# A nanobody on the helical face of an archaeal DUF3227 protein

A glutamate projecting from one helix was the landmark of this site, a charged side chain among largely hydrophobic neighbours, where the nanobody's binding loops converged. It belonged to the target, a DUF3227 domain-containing protein from a Thermoproteota archaeon. All structures and binding effects described here were computed, so they are plausible estimates and not measurements.

Target sequence: MREDIMQDPVARKFNANFFEDMLANAVVETLEEILGSVATGAIIRMIAELNQSSRESALRDPKALHLGLLGLFGKEGKIIERRILQKLRNNVEAQIDVDGDFLEEIEKIGISYFML

Starting nanobody (VHH, 125 residues): EVQLVESGGGLVQPGGSLTLSCAASGFSISGQIMAWYRQAPGKKRELVAGIGTTGFTDYMDSVKGRFTISRDNAKNSVYLQMNSLRAEDTAVYYCATERSPLSPRSEGLSDEPLWGQGTLVTVSS

A model of the two together, with the target as the first chain:
Amino acid sequence: MREDIMQDPVARKFNANFFEDMLANAVVETLEEILGSVATGAIIRMIAELNQSSRESALRDPKALHLGLLGLFGKEGKIIERRILQKLRNNVEAQIDVDGDFLEEIEKIGISYFML
Amino acid sequence: EVQLVESGGGLVQPGGSLTLSCAASGFSISGQIMAWYRQAPGKKRELVAGIGTTGFTDYMDSVKGRFTISRDNAKNSVYLQMNSLRAEDTAVYYCATERSPLSPRSEGLSDEPLWGQGTLVTVSS
Repeated sequence: MREDIMQDPVARKFNANFFEDMLANAVVETLEEILGSVATGAIIRMIAELNQSSRESALRDPKALHLGLLGLFGKEGKIIERRILQKLRNNVEAQIDVDGDFLEEIEKIGISYFML
Repeated sequence: EVQLVESGGGLVQPGGSLTLSCAASGFSISGQIMAWYRQAPGKKRELVAGIGTTGFTDYMDSVKGRFTISRDNAKNSVYLQMNSLRAEDTAVYYCATERSPLSPRSEGLSDEPLWGQGTLVTVSS
């Protein structure tokens, strides 16, 4: 290992995979806290159906989550998003505005992992 | 063929300005985080600026207020406007790409980062 190798694409790639699982867990935890386990399963299925994807894929797709939460809950979907961002912020060392735009804030987290 | 090509480097006096360009071909940058890195002689490559698919930007501290990253998805290009250049900005500048977390892996987008060949910026009296 001779190169003081640039802080490098492999480390960033690994962190990105971990982030997708972190997002999925934050979503499930948030919905379960608000609605309970049975309703959470139904909501995730509806988001996946709206996205025309598997439940696993929908949970890892921030655009699908955004559109699904707003479509199912209207303005109250923003409250759910805020709590998801709170959970993500607790697990990362990024400066996240939990009241900010959901998709922009999620991309900031990813950029932090890429840019570090 | 998939590639990134940087241009716009050159010799400039301290306090001067340059605009770097990065043209992508063989893929679309619209789903990608784009970044500029630099490597000075004898130093590690370091991140200078990044720009997300939402337009969000971030900068290393020493270039904040002096450098501006931008993207033009229609031209499949990324730019770095460098103002108030200093001797310590002398480096080879590289354009790079990474998949955005907004573009999940299931969409079939490439996970592999891609790098350009670099363009030399020299800031000298």

Numbering is sequential along each chain and follows no antibody scheme. In the starting model, that glutamate, target Glu107, formed hydrogen bonds with binder Thr53 and Thr54 in CDR2 and Ser100 in CDR3. Binder Ile33, Phe56 and Leu47 lay along the helix carrying target Ile111 and Met115, while CDR3 reached across to target Phe19, Glu20 and Pro62.

## The Met115 end of the target helix and the Phe19 patch

Ala35Val in the binder, compared with the starting design, produced equivalent predicted binding. This CDR1 alanine only grazed target Met115, and valine did no more, so the added methyl groups apparently found little to do. The starting design remained the current lead.

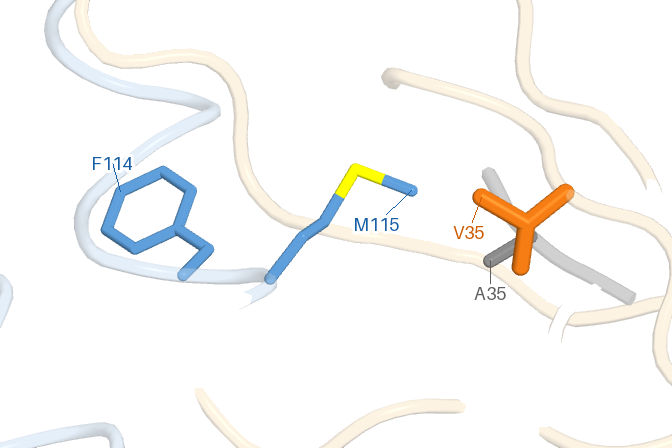
Ala35Val beside target Phe114 and Met115, with the old side chain in gray, the new one in orange and target residues in blue. These views use one predicted model apiece and draw its polar contacts as dashes; the discussion ignores those that don't recur across predictions.

When Pro101Leu was introduced, the modelled complex was tighter. The CDR3 proline had rested against target Phe19, Glu107 and Gly110. Leucine kept Phe19 and Gly110, gave up Glu107 and reached Phe14 and Ile109. Its longer, branched side chain probably filled this hydrophobic patch better than the compact ring had. This variant became the current lead.

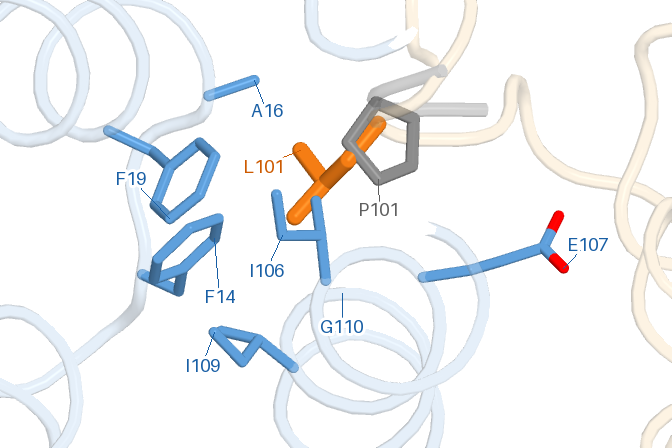
Pro101Leu among target Phe14, Phe19, Glu107, Ile109 and Gly110.

For Leu101Tyr + Pro113Tyr, the computed verdict was strongly unfavorable. Binder Leu101 had been settled against target Phe19 and its neighbours, whereas Pro113 had only brushed target Phe114. The variant could not be placed reliably on the target, so there were no new contacts to read. Tyrosine may have been too large or polar for the patch, but neither edit could be blamed individually, and both were dropped.

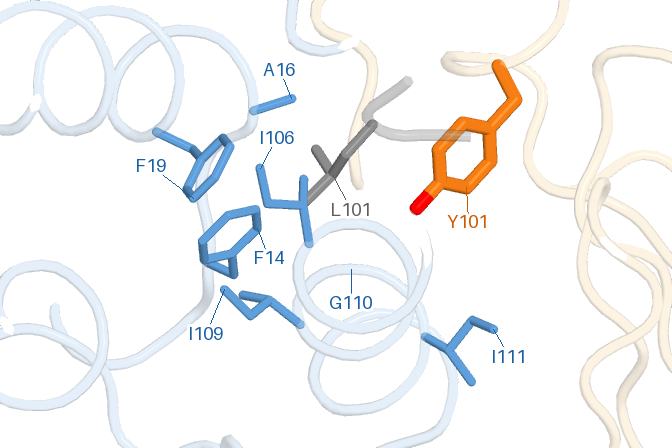
Leu101Tyr superimposed on the current lead's pose, near target Phe14, Phe19, Ile109 and Gly110.

The predicted consequence of Gly50Tyr was greatly strengthened binding. With no side chain, this CDR2 glycine had scarcely reached target Met115, while the tyrosine lay against both Ile111 and Met115. The nanobody shifted, bringing its Ile33 and Glu98 onto target Met115 and its Leu101 onto target Phe114. Binder Pro104 left target Asp61, and binder Arg105 lost a backbone hydrogen bond with target Glu20. Covering the hydrophobic end of the helix seemed to outweigh those losses, and Tyr50 joined Leu101 in the current lead.

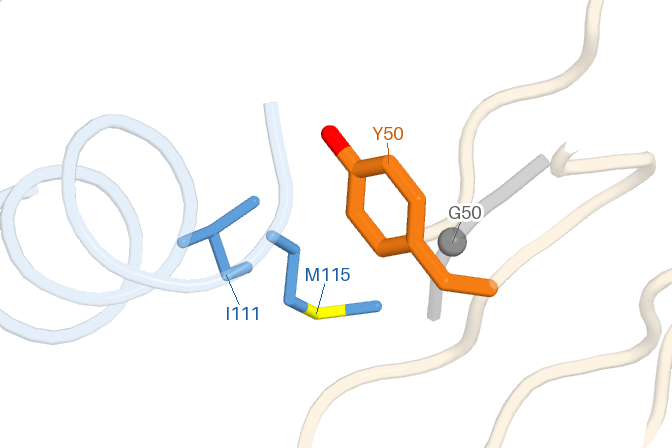
Gly50Tyr with target Ile111 and Met115.

## CDR3 beside target Ala16 and Phe114

By the model's reckoning, the Pro104Leu variant was about as good a binder as the current lead. The proline by now had no stable partner. Leucine reached target Ala16 and Glu20, but binder Leu101 lost its own contact with Ala16, so gain and loss may have cancelled. The current lead was unchanged.

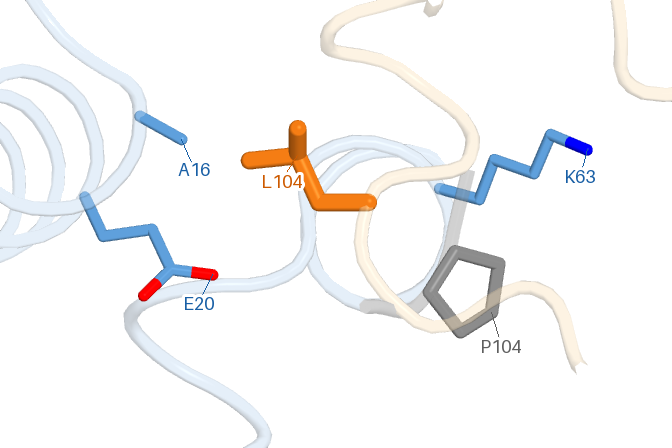
Pro104Leu near target Ala16, Glu20 and Lys63.

Glu98Gln + Pro104Leu improved predicted affinity for the target. Binder Gln98 lay against target Phe114 and Met115 just as the glutamate had, and Leu104 again met target Ala16 and Glu20. Binder Arg105 came against target Asp61 and the like-charged Arg60, while Leu101 lost touch with target Ala16 and Phe114.

Since Pro104Leu alone had been neutral, the improvement pointed to Glu98Gln, either by itself or in concert with the leucine. Binder Glu98 had begun with a salt bridge to target Arg12 but no longer had it by this stage, and a neutral amide was presumably easier to hold against hydrophobic residues than an unpaired charge. Both edits were carried into the current lead.

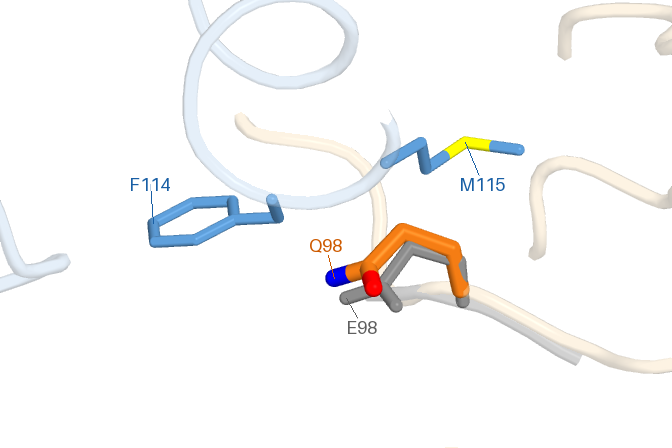
Glu98Gln beside target Phe114 and Met115.

## The charged flanks and the Phe19 patch

Phe56Asn in the binder, compared with the current lead, produced looser predicted binding. The CDR2 ring had spanned target Glu104 and Lys108, whereas asparagine reached only Glu104. Long charged side chains have aliphatic stems, which probably suited a broad aromatic face. Binder Thr54 also lost its packing against target Leu103 and its backbone hydrogen bond with Glu107, and Tyr50 came off target Met115. Gains elsewhere, including a hydrogen bond from binder Tyr37 to the backbone of target Met115, evidently fell short.

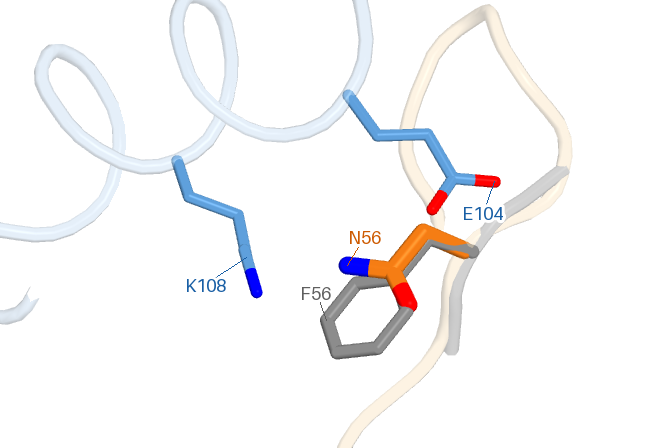
Phe56Asn with target Glu104 and Lys108.

When Leu101Met was introduced, the modelled complex was much weaker. Leucine had touched target Phe19, Ile109 and Gly110. Methionine kept Phe19 but exchanged the others for Ala16 and Phe114. Binder Leu104 lost target Ala16 and Glu20, and Tyr50 lost target Met115, although new contacts appeared at the margins. With proline also inferior here, hydrophobicity alone seemed insufficient, and the patch probably favored leucine's combination of reach and branching.

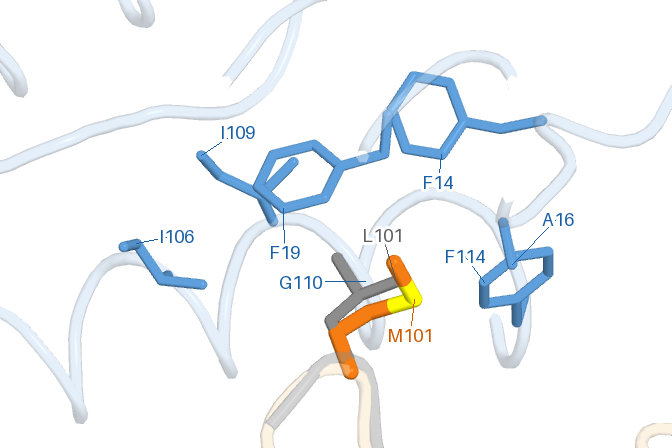
Leu101Met among target Ala16, Phe19, Ile109, Gly110 and Phe114.

For Phe56Lys + Arg105Glu, the predicted verdict was strongly unfavorable. Binder Lys56 only skimmed target Glu104, where the ring had covered both Glu104 and Lys108. Binder Arg105 had formed a salt bridge with target Glu20 and rested against Arg60 and Asp61, but glutamate found no lasting partner. The pose shifted, and binder Thr54 lost its hold on target Leu103 and Glu107. Repulsion was plausible at both sites, from target Lys108 at one and Glu20 and Asp61 at the other, but the edits' shares could not be separated.

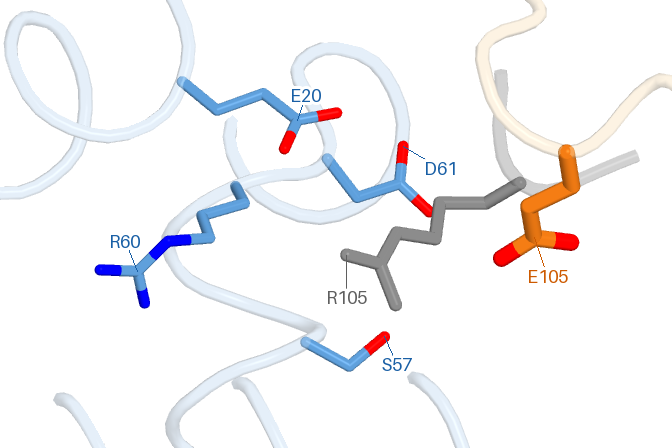
Arg105Glu near target Glu20, Ser57, Arg60 and Asp61.

## The hydroxyls around target Glu107

The computed consequence of Thr54Tyr was weakened binding. The threonine had hydrogen-bonded to target Glu107 while lying against Leu103 and Glu104, and tyrosine retained only Leu103. Both residues carry a hydroxyl, but tyrosine holds it much farther from the backbone, probably too far to serve the same carboxylate.

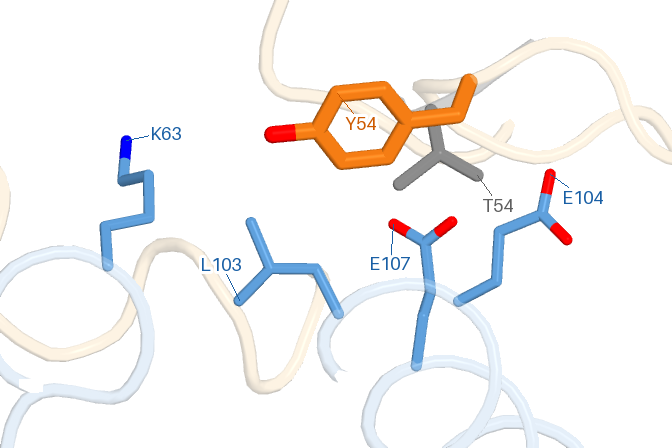
Thr54Tyr with target Lys63, Leu103, Glu104 and Glu107.

By the model's reckoning, the Ser100His variant was a far weaker binder than the current lead. The serine had sat snugly against target Glu107 and formed a hydrogen bond with it. With histidine, no trustworthy arrangement of the complex emerged. An imidazole ring may simply not have fitted where the small hydroxyl had, though only the old contacts supported that reading.

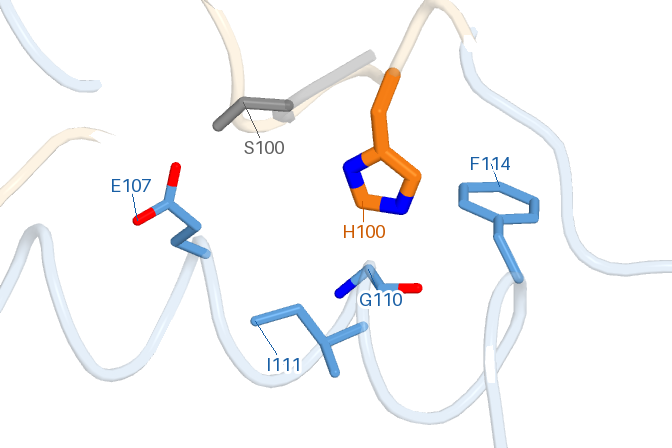
Ser100His overlaid on the current lead's pose, with target Glu107, Gly110, Ile111 and Phe114.

## Along the CDR3 footprint

Gln98Val + Arg105Trp sharply weakened predicted affinity for the target. Binder Gln98 had lain against target Phe114 and Met115, and Arg105 had paired with target Glu20. The variant's position on the target was too uncertain to interpret. Valine has less reach than glutamine and tryptophan cannot form a salt bridge, so either edit, or both, could have been responsible.

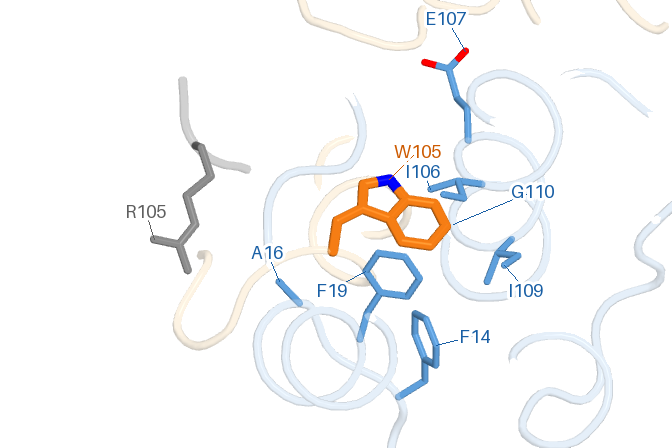
Arg105Trp laid onto the current lead's pose, with target Phe14, Ala16, Phe19 and Glu107 among the residues drawn.

Leu104Trp in the binder, compared with the current lead, produced much looser binding in the model. Leucine had touched target Ala16 and Glu20, whereas tryptophan lay against Arg12, Lys13 and Ala16. The nanobody moved and picked up target Met1 and Met6, but its Tyr50 lost target Met115 and its Leu101 lost target Ile109. The bulky indole appeared to gain peripheral contacts at the expense of central packing.

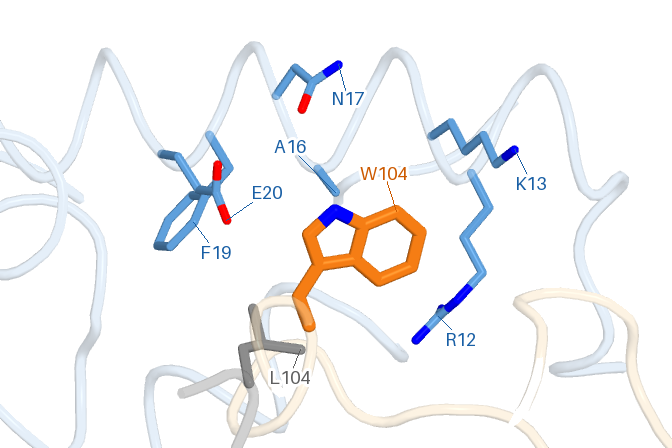
Leu104Trp beside target Arg12, Lys13, Ala16 and Glu20.

When Leu102Gln was introduced, the predicted complex was far weaker. The leucine had nestled among target Pro62, Leu103, Ile106 and Glu107, and the variant gave no dependable binding geometry. A likely reason was that this mostly nonpolar recess offered an amide little in return for shedding its water.

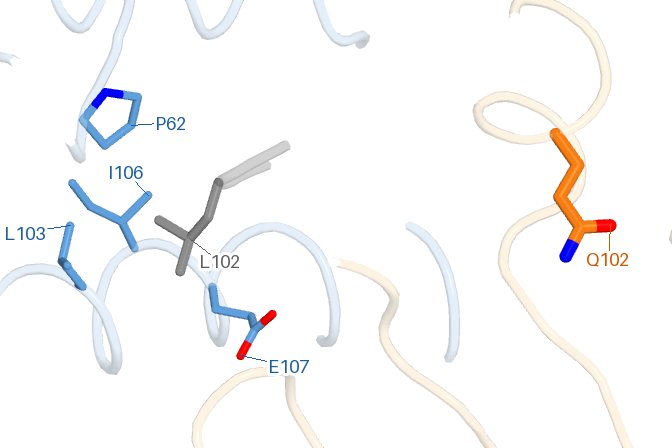
Leu102Gln superimposed on the current lead's pose, among target Pro62, Leu103, Ile106 and Glu107.

For Leu104Asn, the computed verdict was unfavorable. Asparagine gave up leucine's contacts with target Ala16 and Glu20 and made no persistent ones of its own. Binder Tyr50 also lost target Met115, and Thr54 lost a hydrogen bond to target Glu107. Proline had likewise lacked contacts here yet had matched leucine in an earlier background, so these indirect losses may have mattered more than the local one.

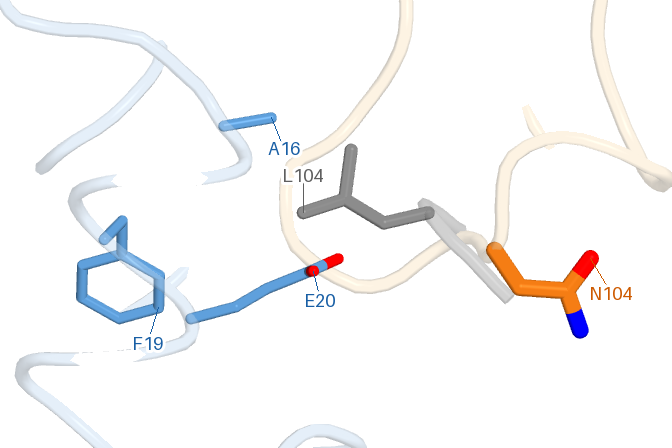
Leu104Asn near target Ala16, Phe19 and Glu20.

## CDR1 against target Met115

The predicted consequence of Ala35Ile was weakened binding. Isoleucine made full contact with target Met115, which alanine had hardly reached, so the contacts did not explain the result. Crowding was one possibility, since the smaller valine had been tolerated, though that was before binder Tyr50 occupied the same area.

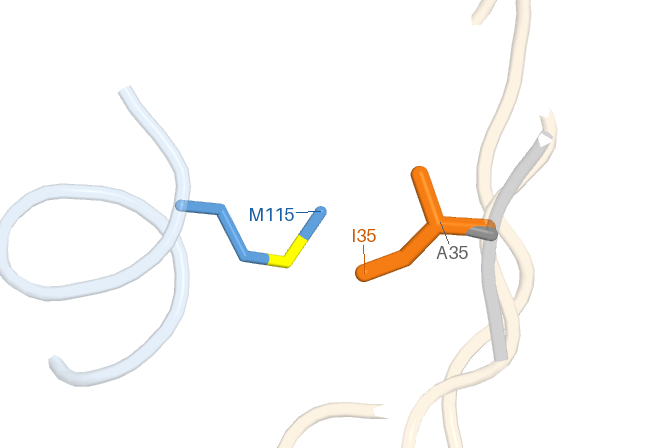
Ala35Ile beside target Met115.

## The whole interface

The best design overall carried Gly50Tyr + Glu98Gln + Pro101Leu + Pro104Leu. It was predicted to bind far better than the starting nanobody, and its interface was modelled with confidence.

Final sequence: EVQLVESGGGLVQPGGSLTLSCAASGFSISGQIMAWYRQAPGKKRELVAYIGTTGFTDYMDSVKGRFTISRDNAKNSVYLQMNSLRAEDTAVYYCATQRSLLSLRSEGLSDEPLWGQGTLVTVSS

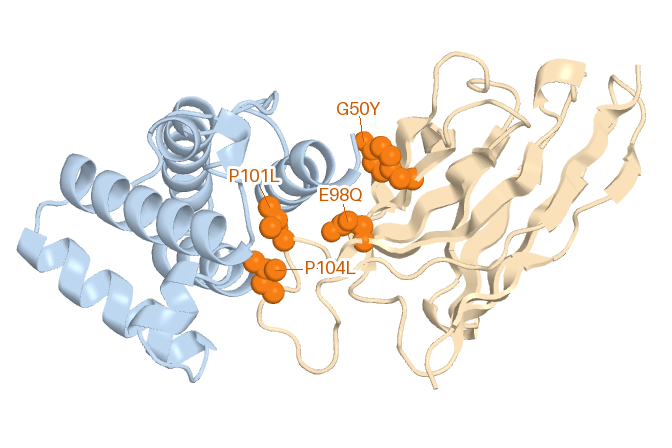
The final complex, with the target in pale blue, the binder in pale orange and the side chains that differ from the start as orange spheres.

The predictions favored a binder that met target Glu107 with small hydroxyl residues, as Thr53, Thr54 and Ser100 did, and surrounded them with well-fitted hydrophobic packing. That meant tyrosine at binder position 50 over target Ile111 and Met115, alongside binder Ile33, with leucine at 101 against target Phe19 and Ile109, leucine at 102 by target Pro62 and Ile106, and phenylalanine at 56 across target Glu104 and Lys108. Neutral glutamine was preferred at binder position 98, at least with leucine at 104. Binder Arg105 supplied a salt bridge to target Glu20, although its contribution was never isolated.

The predictions disfavored large rings at binder positions 54, 100 and 104, polar amides at 56, 102 and 104, methionine at 101 and isoleucine at 35. Added bulk was expected to help where it covered open hydrophobic surface while preserving the hydrogen bonds to target Glu107.